# Tuning a minibinder against a Desulfovibrio DUF985 protein

The target is a DUF985 domain-containing protein from Desulfovibrio, and the sequence used here may be just one domain of it.

Target sequence: MPLAALHATKILMNPEELIAHFTLAPHPEGGFYRRTYCSSGTIPQAALPSGFAGPRPFGTAILFLLREGDYSRLHRIRQDEIWHFYLGGPLRLALLGPDGAAREVMLGQNPLDGQHLQYAVPAGFWFGATPCPGSGFSLAGCTVSPGFDFADLKLGRRKELLTAFPAAAACIREFCPAKDSETDR

Starting binder sequence: LSEELQWQMKGTMKVIQDEIDDVKKDIAELNDDDDDDDDDDDLEAYLADLEYAYRMPAEFFDYVKQQQ

The target's site includes a stretch from T23 to P28, the aromatic residues Y33, F148 and F150, and the leucines L153 and L155. It also holds the basic residues R35, R73, R157, R158 and K159. The 68-residue minibinder meets it with two helices.

Each candidate adds mutations to the template, meaning the best design so far. All structures and binding outcomes here are computed, not measured.

## Candidate 1: V15I, D22Q

What follows from enlarging a valine and neutralizing an acid in the first helix?

Result: The candidate ranks lower, and the starting design remains the template. Binder V15 rests against target P28 and F150, while binder D22 only grazes target R157. The mutant has no reliable predicted placement, so contacts cannot explain the loss.

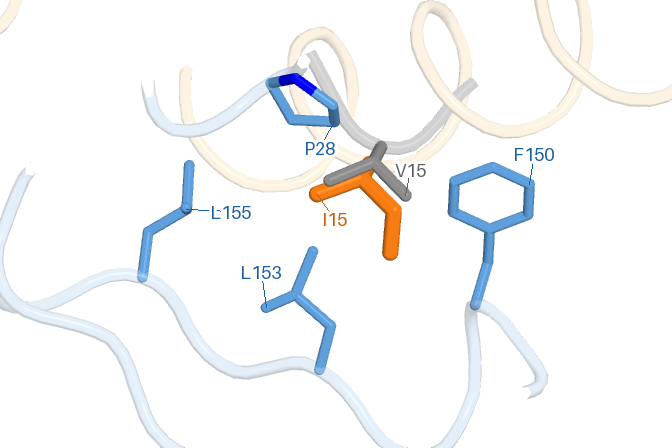
V15I beside target P28, F150, L153 and L155, with the old side chain gray, the new one orange and target residues blue. Only one of the repeated predictions is pictured each time, with dashes for its possible hydrogen bonds; the text follows the consensus of the predictions, so the two can differ.

## Candidate 2: G11W, V15M, A45E, F60L

How does the interface take more bulk on the first helix, with a new acid and one less ring on the second?

Result: The calculation strongly disfavors this set. Binder G11 and V15 both lie by target F150, so tryptophan and methionine may crowd that spot. Binder A45 meets target K179, and F60L removes a ring from target T23, A25 and P26. With the mutant's position uncertain, crowding is only an inference.

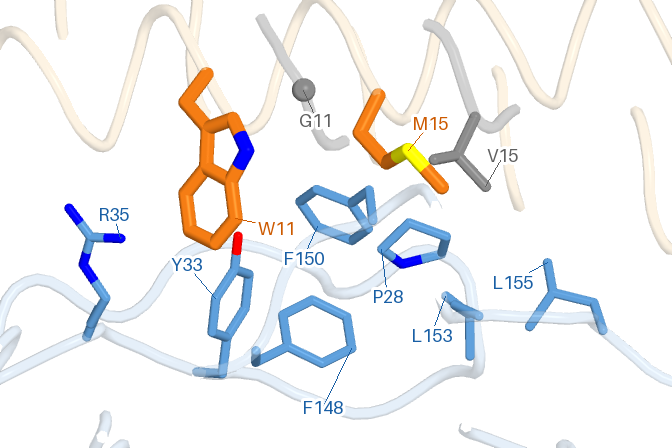
V15M and G11W near target P28, Y33, F148 and F150.

## Candidate 3: E19N, M56K

What happens when an acid becomes an amide and a methionine becomes a lysine?

Result: This pair is computed to be unfavorable. In the template, binder E19 forms a salt bridge with target R157, and binder M56 lies against target P26 and F32. Asparagine cannot keep that ion pair, but no dependable model of the mutant complex shows what matters.

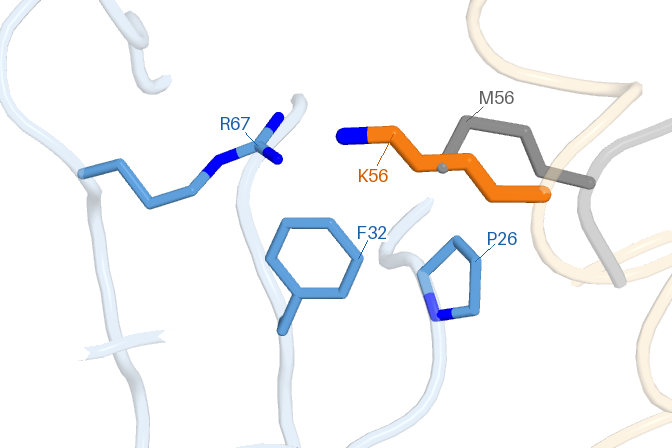
M56K overlaid on the template's pose, with target P26, F32 and R67.

## Candidate 4: L5N, Q8Y, D26N, D42P

What do two asparagines, a tyrosine and a proline do together?

Result: The design ranks far lower. Binder Q8 hydrogen-bonds to the backbone of target Y33 and R35, while binder D26 and D42 pair with target R157 and R158, respectively. Binder L5 makes only light contact. Replacing the polar partners could be costly, and proline can disrupt a helix, but the mutant cannot be placed well enough to tell.

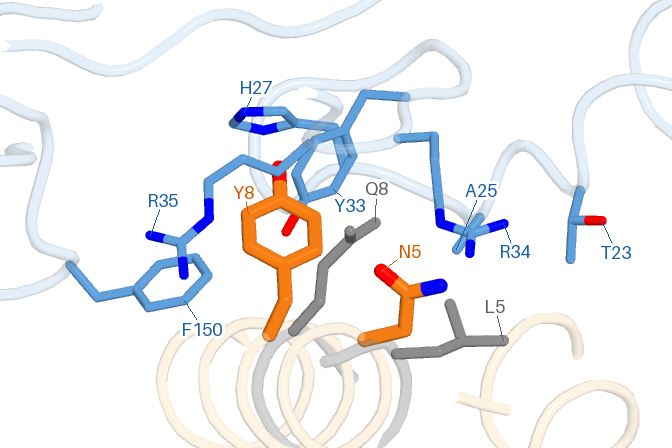
Q8Y and L5N overlaid on the template's pose, near target T23, Y33, R34 and R35.

## Candidate 5: E4D, V23L, D39N, F60E

How does the binder fare with its acids rearranged and a valine enlarged?

Result: The combination is disfavored by the calculation. Binder E4 and D39 form salt bridges with target R35 and K159, and binder V23 skims target R157. D39N removes one of those charges, while F60E puts a charge where a ring covers target A25 and P26. Either may hurt, though the new binding geometry is unresolved.

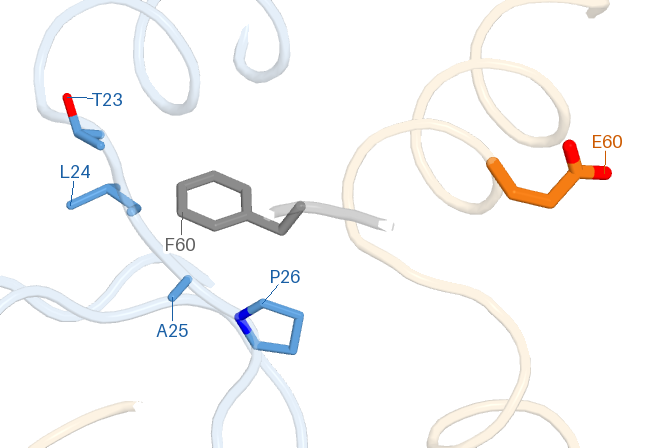
F60E overlaid on the template's pose, beside target T23, L24, A25 and P26.

## Candidate 6: I16L, D33N

Does it matter if a side-chain branch moves and an aspartate loses its charge?

Result: The candidate ranks higher and becomes the template. Binder L16 touches target P28 just as isoleucine does, and binder position 33 has no lasting target contact in either form. Elsewhere, binder Q8 gains contact with target R34. Leucine's greater preference for helices may help, but neither mutation is tested alone.

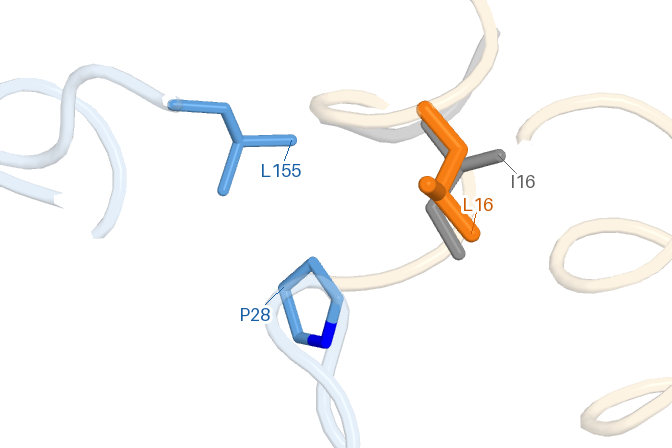
I16L next to target P28 and L155.

## Candidate 7: L16I, D41K

What if isoleucine returns, alongside a charge reversal on the second helix?

Result: The pair is computed to be unfavorable, so the template keeps L16. Either side chain there meets target P28, and binder position 41 makes no steady contact as aspartate or lysine. The contacts leave this outcome unexplained.

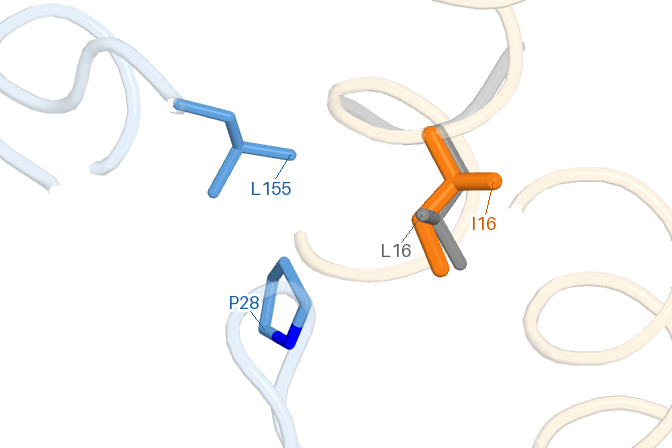
L16I with target P28 and L155.

## Candidate 8: E4Q, W7E

What is the effect of moving a negative charge one helical turn along, in place of a tryptophan?

Result: This design ranks lower. Binder E4 pairs with target R35, and binder W7 lies against target R35 and F150. Neither replacement holds a target contact, and binder Q8 loses target R34. The new glutamate apparently replaces neither the salt bridge nor the broad aromatic surface.

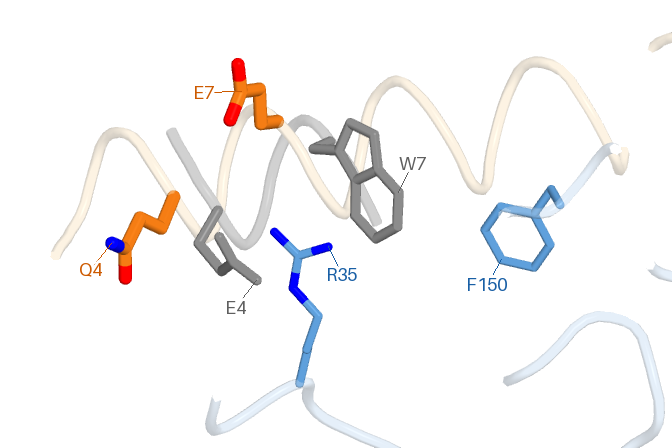
W7E and E4Q beside target R35 and F150.

## Candidate 9: E4D, D34G, Y46E, M56K

How do a shorter acid, a loop glycine and two new charges combine?

Result: The calculation disfavors them. Binder D4 keeps the salt bridge to target R35, and binder G34 makes no steady contact. Y46E trades packing against target R73 and R157 for a salt bridge to R157, while binder E19 loses its own bridge to that arginine. M56K gives up target F32 and brings a positive charge near target R67. These costs may outweigh the new pairing.

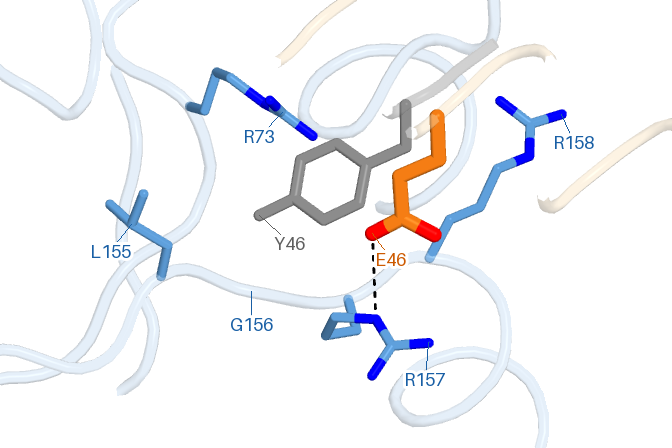
Y46E among target R73, L155, R157 and R158.

## Candidate 10: L50F, P57A

What comes of adding a ring and replacing a proline in the second helix?

Result: The candidate ranks far higher and is the new template. Binder L50 only brushes target L155, whereas F50 presses against both L155 and R73 of the target. Binder A57 settles onto target P26, and binder D49 gains a salt bridge to target R73, although binder Y46 and M56 lose some packing. The ring plausibly fills spare room while alanine regularizes the helix, but their shares cannot be separated.

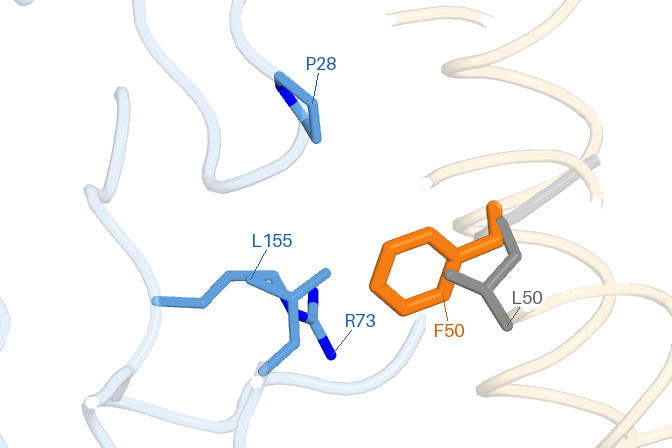
L50F with target P28, R73 and L155.

## Candidate 11: E4H, T12Y, E19I, F61Y

How does the site respond to two tyrosines and the replacement of two glutamates?

Result: This set is computed to be strongly unfavorable. It removes the acids that pair with target R35 and R157, and alters the ring touching target A25. Binder T12 fits against target P28 and hydrogen-bonds to target Y33, where tyrosine may be too large. No trustworthy pose is available to check that idea.

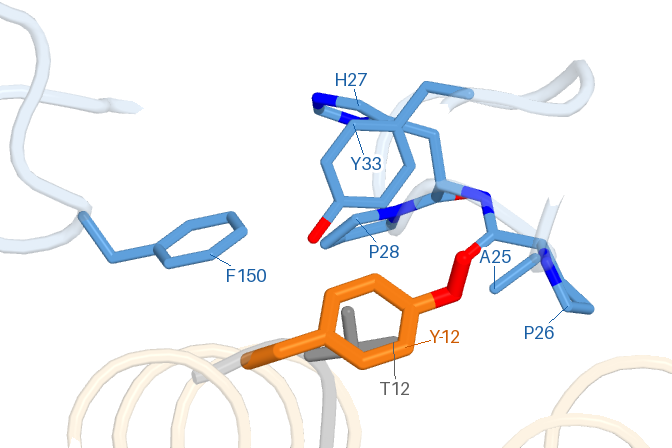
T12Y amid target P26, P28, Y33 and F150.

## Candidate 12: D39N, A45K, D49N, F60Y

What if the second helix becomes less negative and gains a hydroxyl?

Result: The candidate ranks lower. Binder N39 loses the salt bridge to target K159, and binder N49 has a hydrogen bond to target R73 in place of an ion pair. Binder K45 and Y60 gain hydrogen bonds to the target backbone at K179 and L24, but binder Q8 loses its bond to target R35. The new contacts seem not to repay the losses.

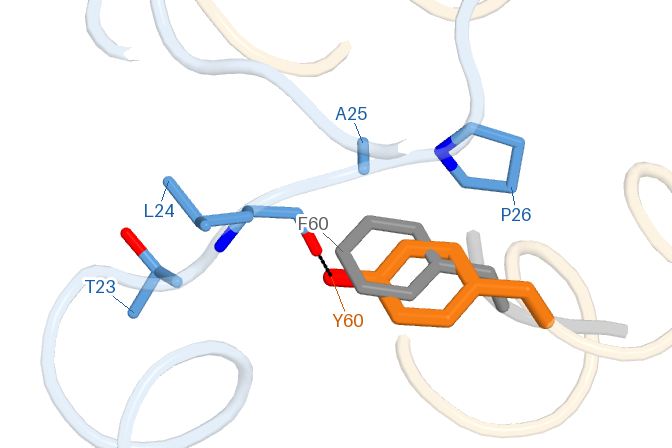
F60Y against target T23, L24, A25 and P26.

## Candidate 13: E4D, Y46K

How does a lysine at binder position 46 fare alongside the shorter acid?

Result: The pair is strongly disfavored by the calculation. Binder D4 still pairs with target R35. Binder Y46 leans on target R157 and hydrogen-bonds to the backbone of target G156, whereas K46 loses both contacts and sets a positive charge near that arginine. Binder F50 also loses target R73. Repulsion is a likely contributor.

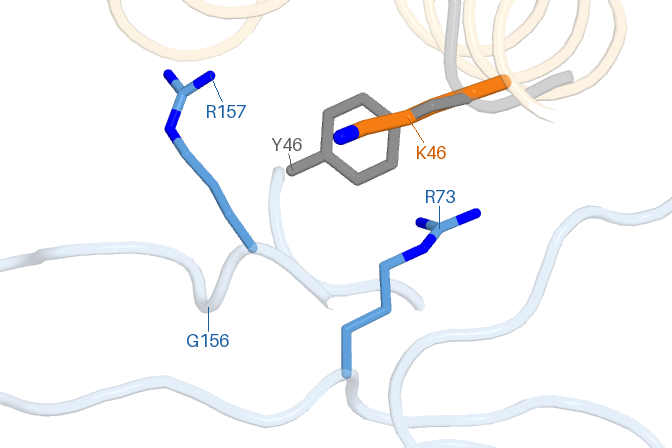
Y46K near target R73, G156 and R157.

## Candidate 14: E4G, A45V, Y46R, F60D

What about arginine at that position, joined by glycine, valine and aspartate elsewhere?

Result: This candidate ranks far lower. It removes the acid facing target R35 and the ring covering target T23 through P26, and enlarges a residue that skims target A178. Binder R46 could also repel target R157. The modelled placement is too uncertain to distinguish these causes.

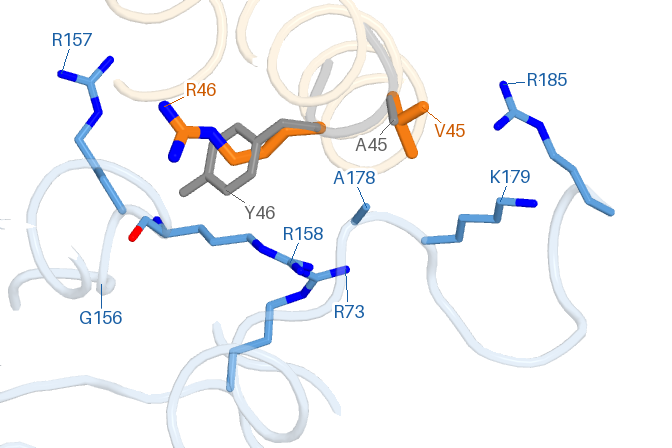
Y46R and A45V with target R73, R157, A178 and K179.

## Candidate 15: V15I, E19F, D26M, Y52Q

What does a more hydrophobic first helix do, together with a glutamine on the second?

Result: The mutations are computed to be highly unfavorable. Binder E19 and D26 both form salt bridges with target R157, so replacing them may leave it without an acidic partner. V15I adds bulk by target P28 and F150, while binder Y52 has only a glancing contact with target R185 to lose. The mutant's own contacts cannot be assigned.

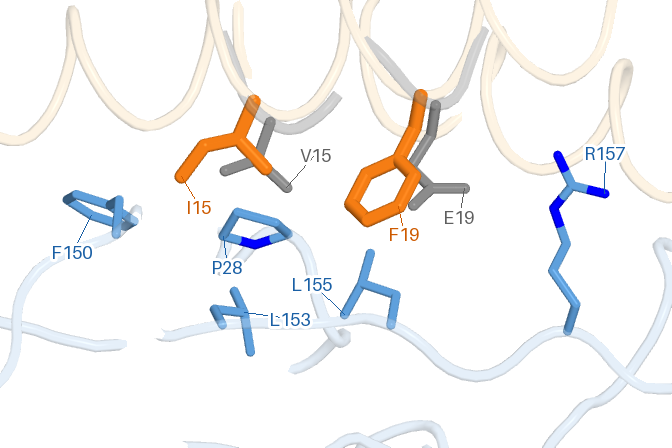
V15I and E19F overlaid on the template's pose, with target P28, F150, L155 and R157.

## Candidate 16: T12V, Y46L, M56I, D62E

How do three branched, nonpolar side chains and a longer acid perform?

Result: The calculation heavily disfavors the set. Binder V12 touches target P28, Y33 and F150 but lacks threonine's hydrogen bond to Y33. Binder L46 loses target G156 and R157, and binder E19 loses its salt bridge. Binder I56 meets target P26, while binder E62 has no steady partner. Added nonpolar contact appears to be a poor substitute for these polar interactions.

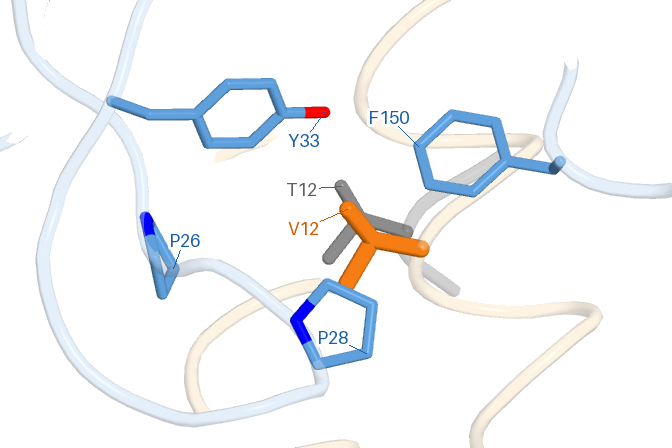
T12V beside target P26, P28, Y33 and F150.

## Candidate 17: L16P, V23L

What happens with a proline and a new leucine in the first helix?

Result: The pair ranks far lower. Binder L16 rests on target P28, and binder V23 lightly touches target R157. Proline lacks the backbone NH that a helix uses for hydrogen bonding, so distortion is plausible. However, the mutant has no reliable pose, and V23L may contribute.

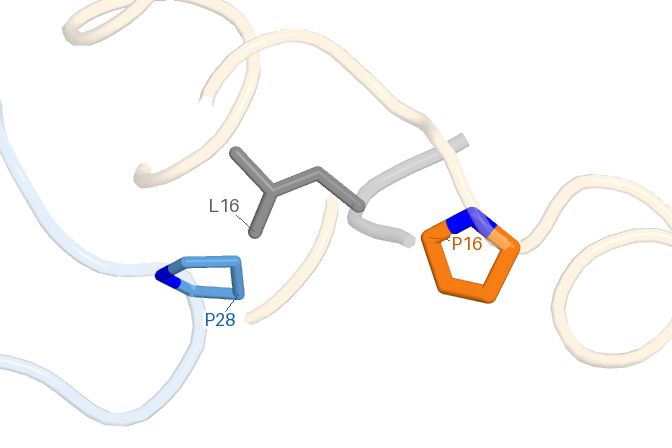
L16P overlaid on the template's pose, next to target P28.

## Candidate 18: E4D, E19N, Y46E, M56K

How do these previously tried mutations behave together on the current template?

Result: The set is computed to be favorable and is carried forward. Binder E46 forms salt bridges with target R73 and R157 and hydrogen-bonds to the backbone of target R158. Binder N19 gives up its bridge to target R157 but stays against target L155. Binder D4 keeps target R35, and binder K56 only grazes target P26.

Three of these mutations appear in candidate 9, where binder E46 bridges to target R157 alone, and two make up candidate 3. Both rank lower than their templates. Context evidently matters: binder F50 and A57 may position E46 to serve both arginines, although no candidate isolates that effect.

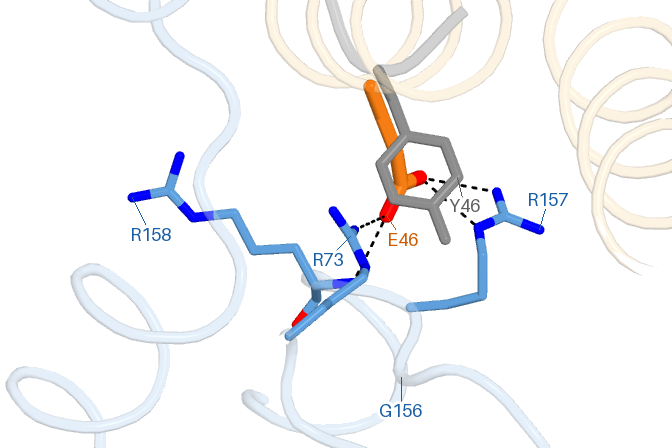
Y46E with target R73, G156, R157 and R158.

## The resulting design

Candidate 18 is the best overall and ranks far higher than the start. It carries E4D, I16L, E19N, D33N, Y46E, L50F, M56K and P57A.

Final binder sequence: LSEDLQWQMKGTMKVLQDNIDDVKKDIAELNDNDDDDDDDDDLEAELADFEYAYRKAAEFFDYVKQQQ

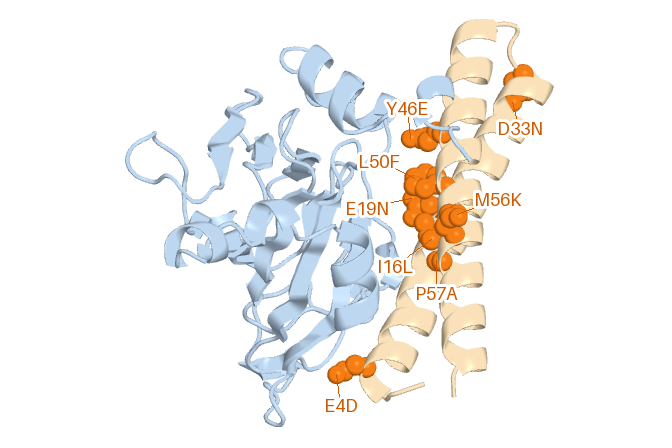
The final complex, with the target pale blue, the binder pale orange and side chains that differ from the start as orange spheres.

## What this target wants from a binder

The predictions favor closely fitted nonpolar side chains. On the first helix, binder W7, V15 and L16 cover the surface around target F150 and P28. On the second, binder F50 lies against target R73 and R157, while binder A57, F60 and F61 cover target T23 through P26. Among these, the favored designs keep binder Q8 and T12 as hydrogen-bonding partners for the target strand around Y33.

The predictions also favor acids facing the target's basic residues: binder D4 for target R35, binder D26 for target R157, binder D39 for target K159, binder E46 for target R73 and R157, and binder D49 for target R185.

Disfavored designs include those with a positive charge at binder position 46, new helical prolines, large rings at positions 8, 11 or 12, or acids replacing W7 or F60. Because every candidate changes several residues, these preferences are inferences, and a mutation from a lower-ranking set can still suit a different template.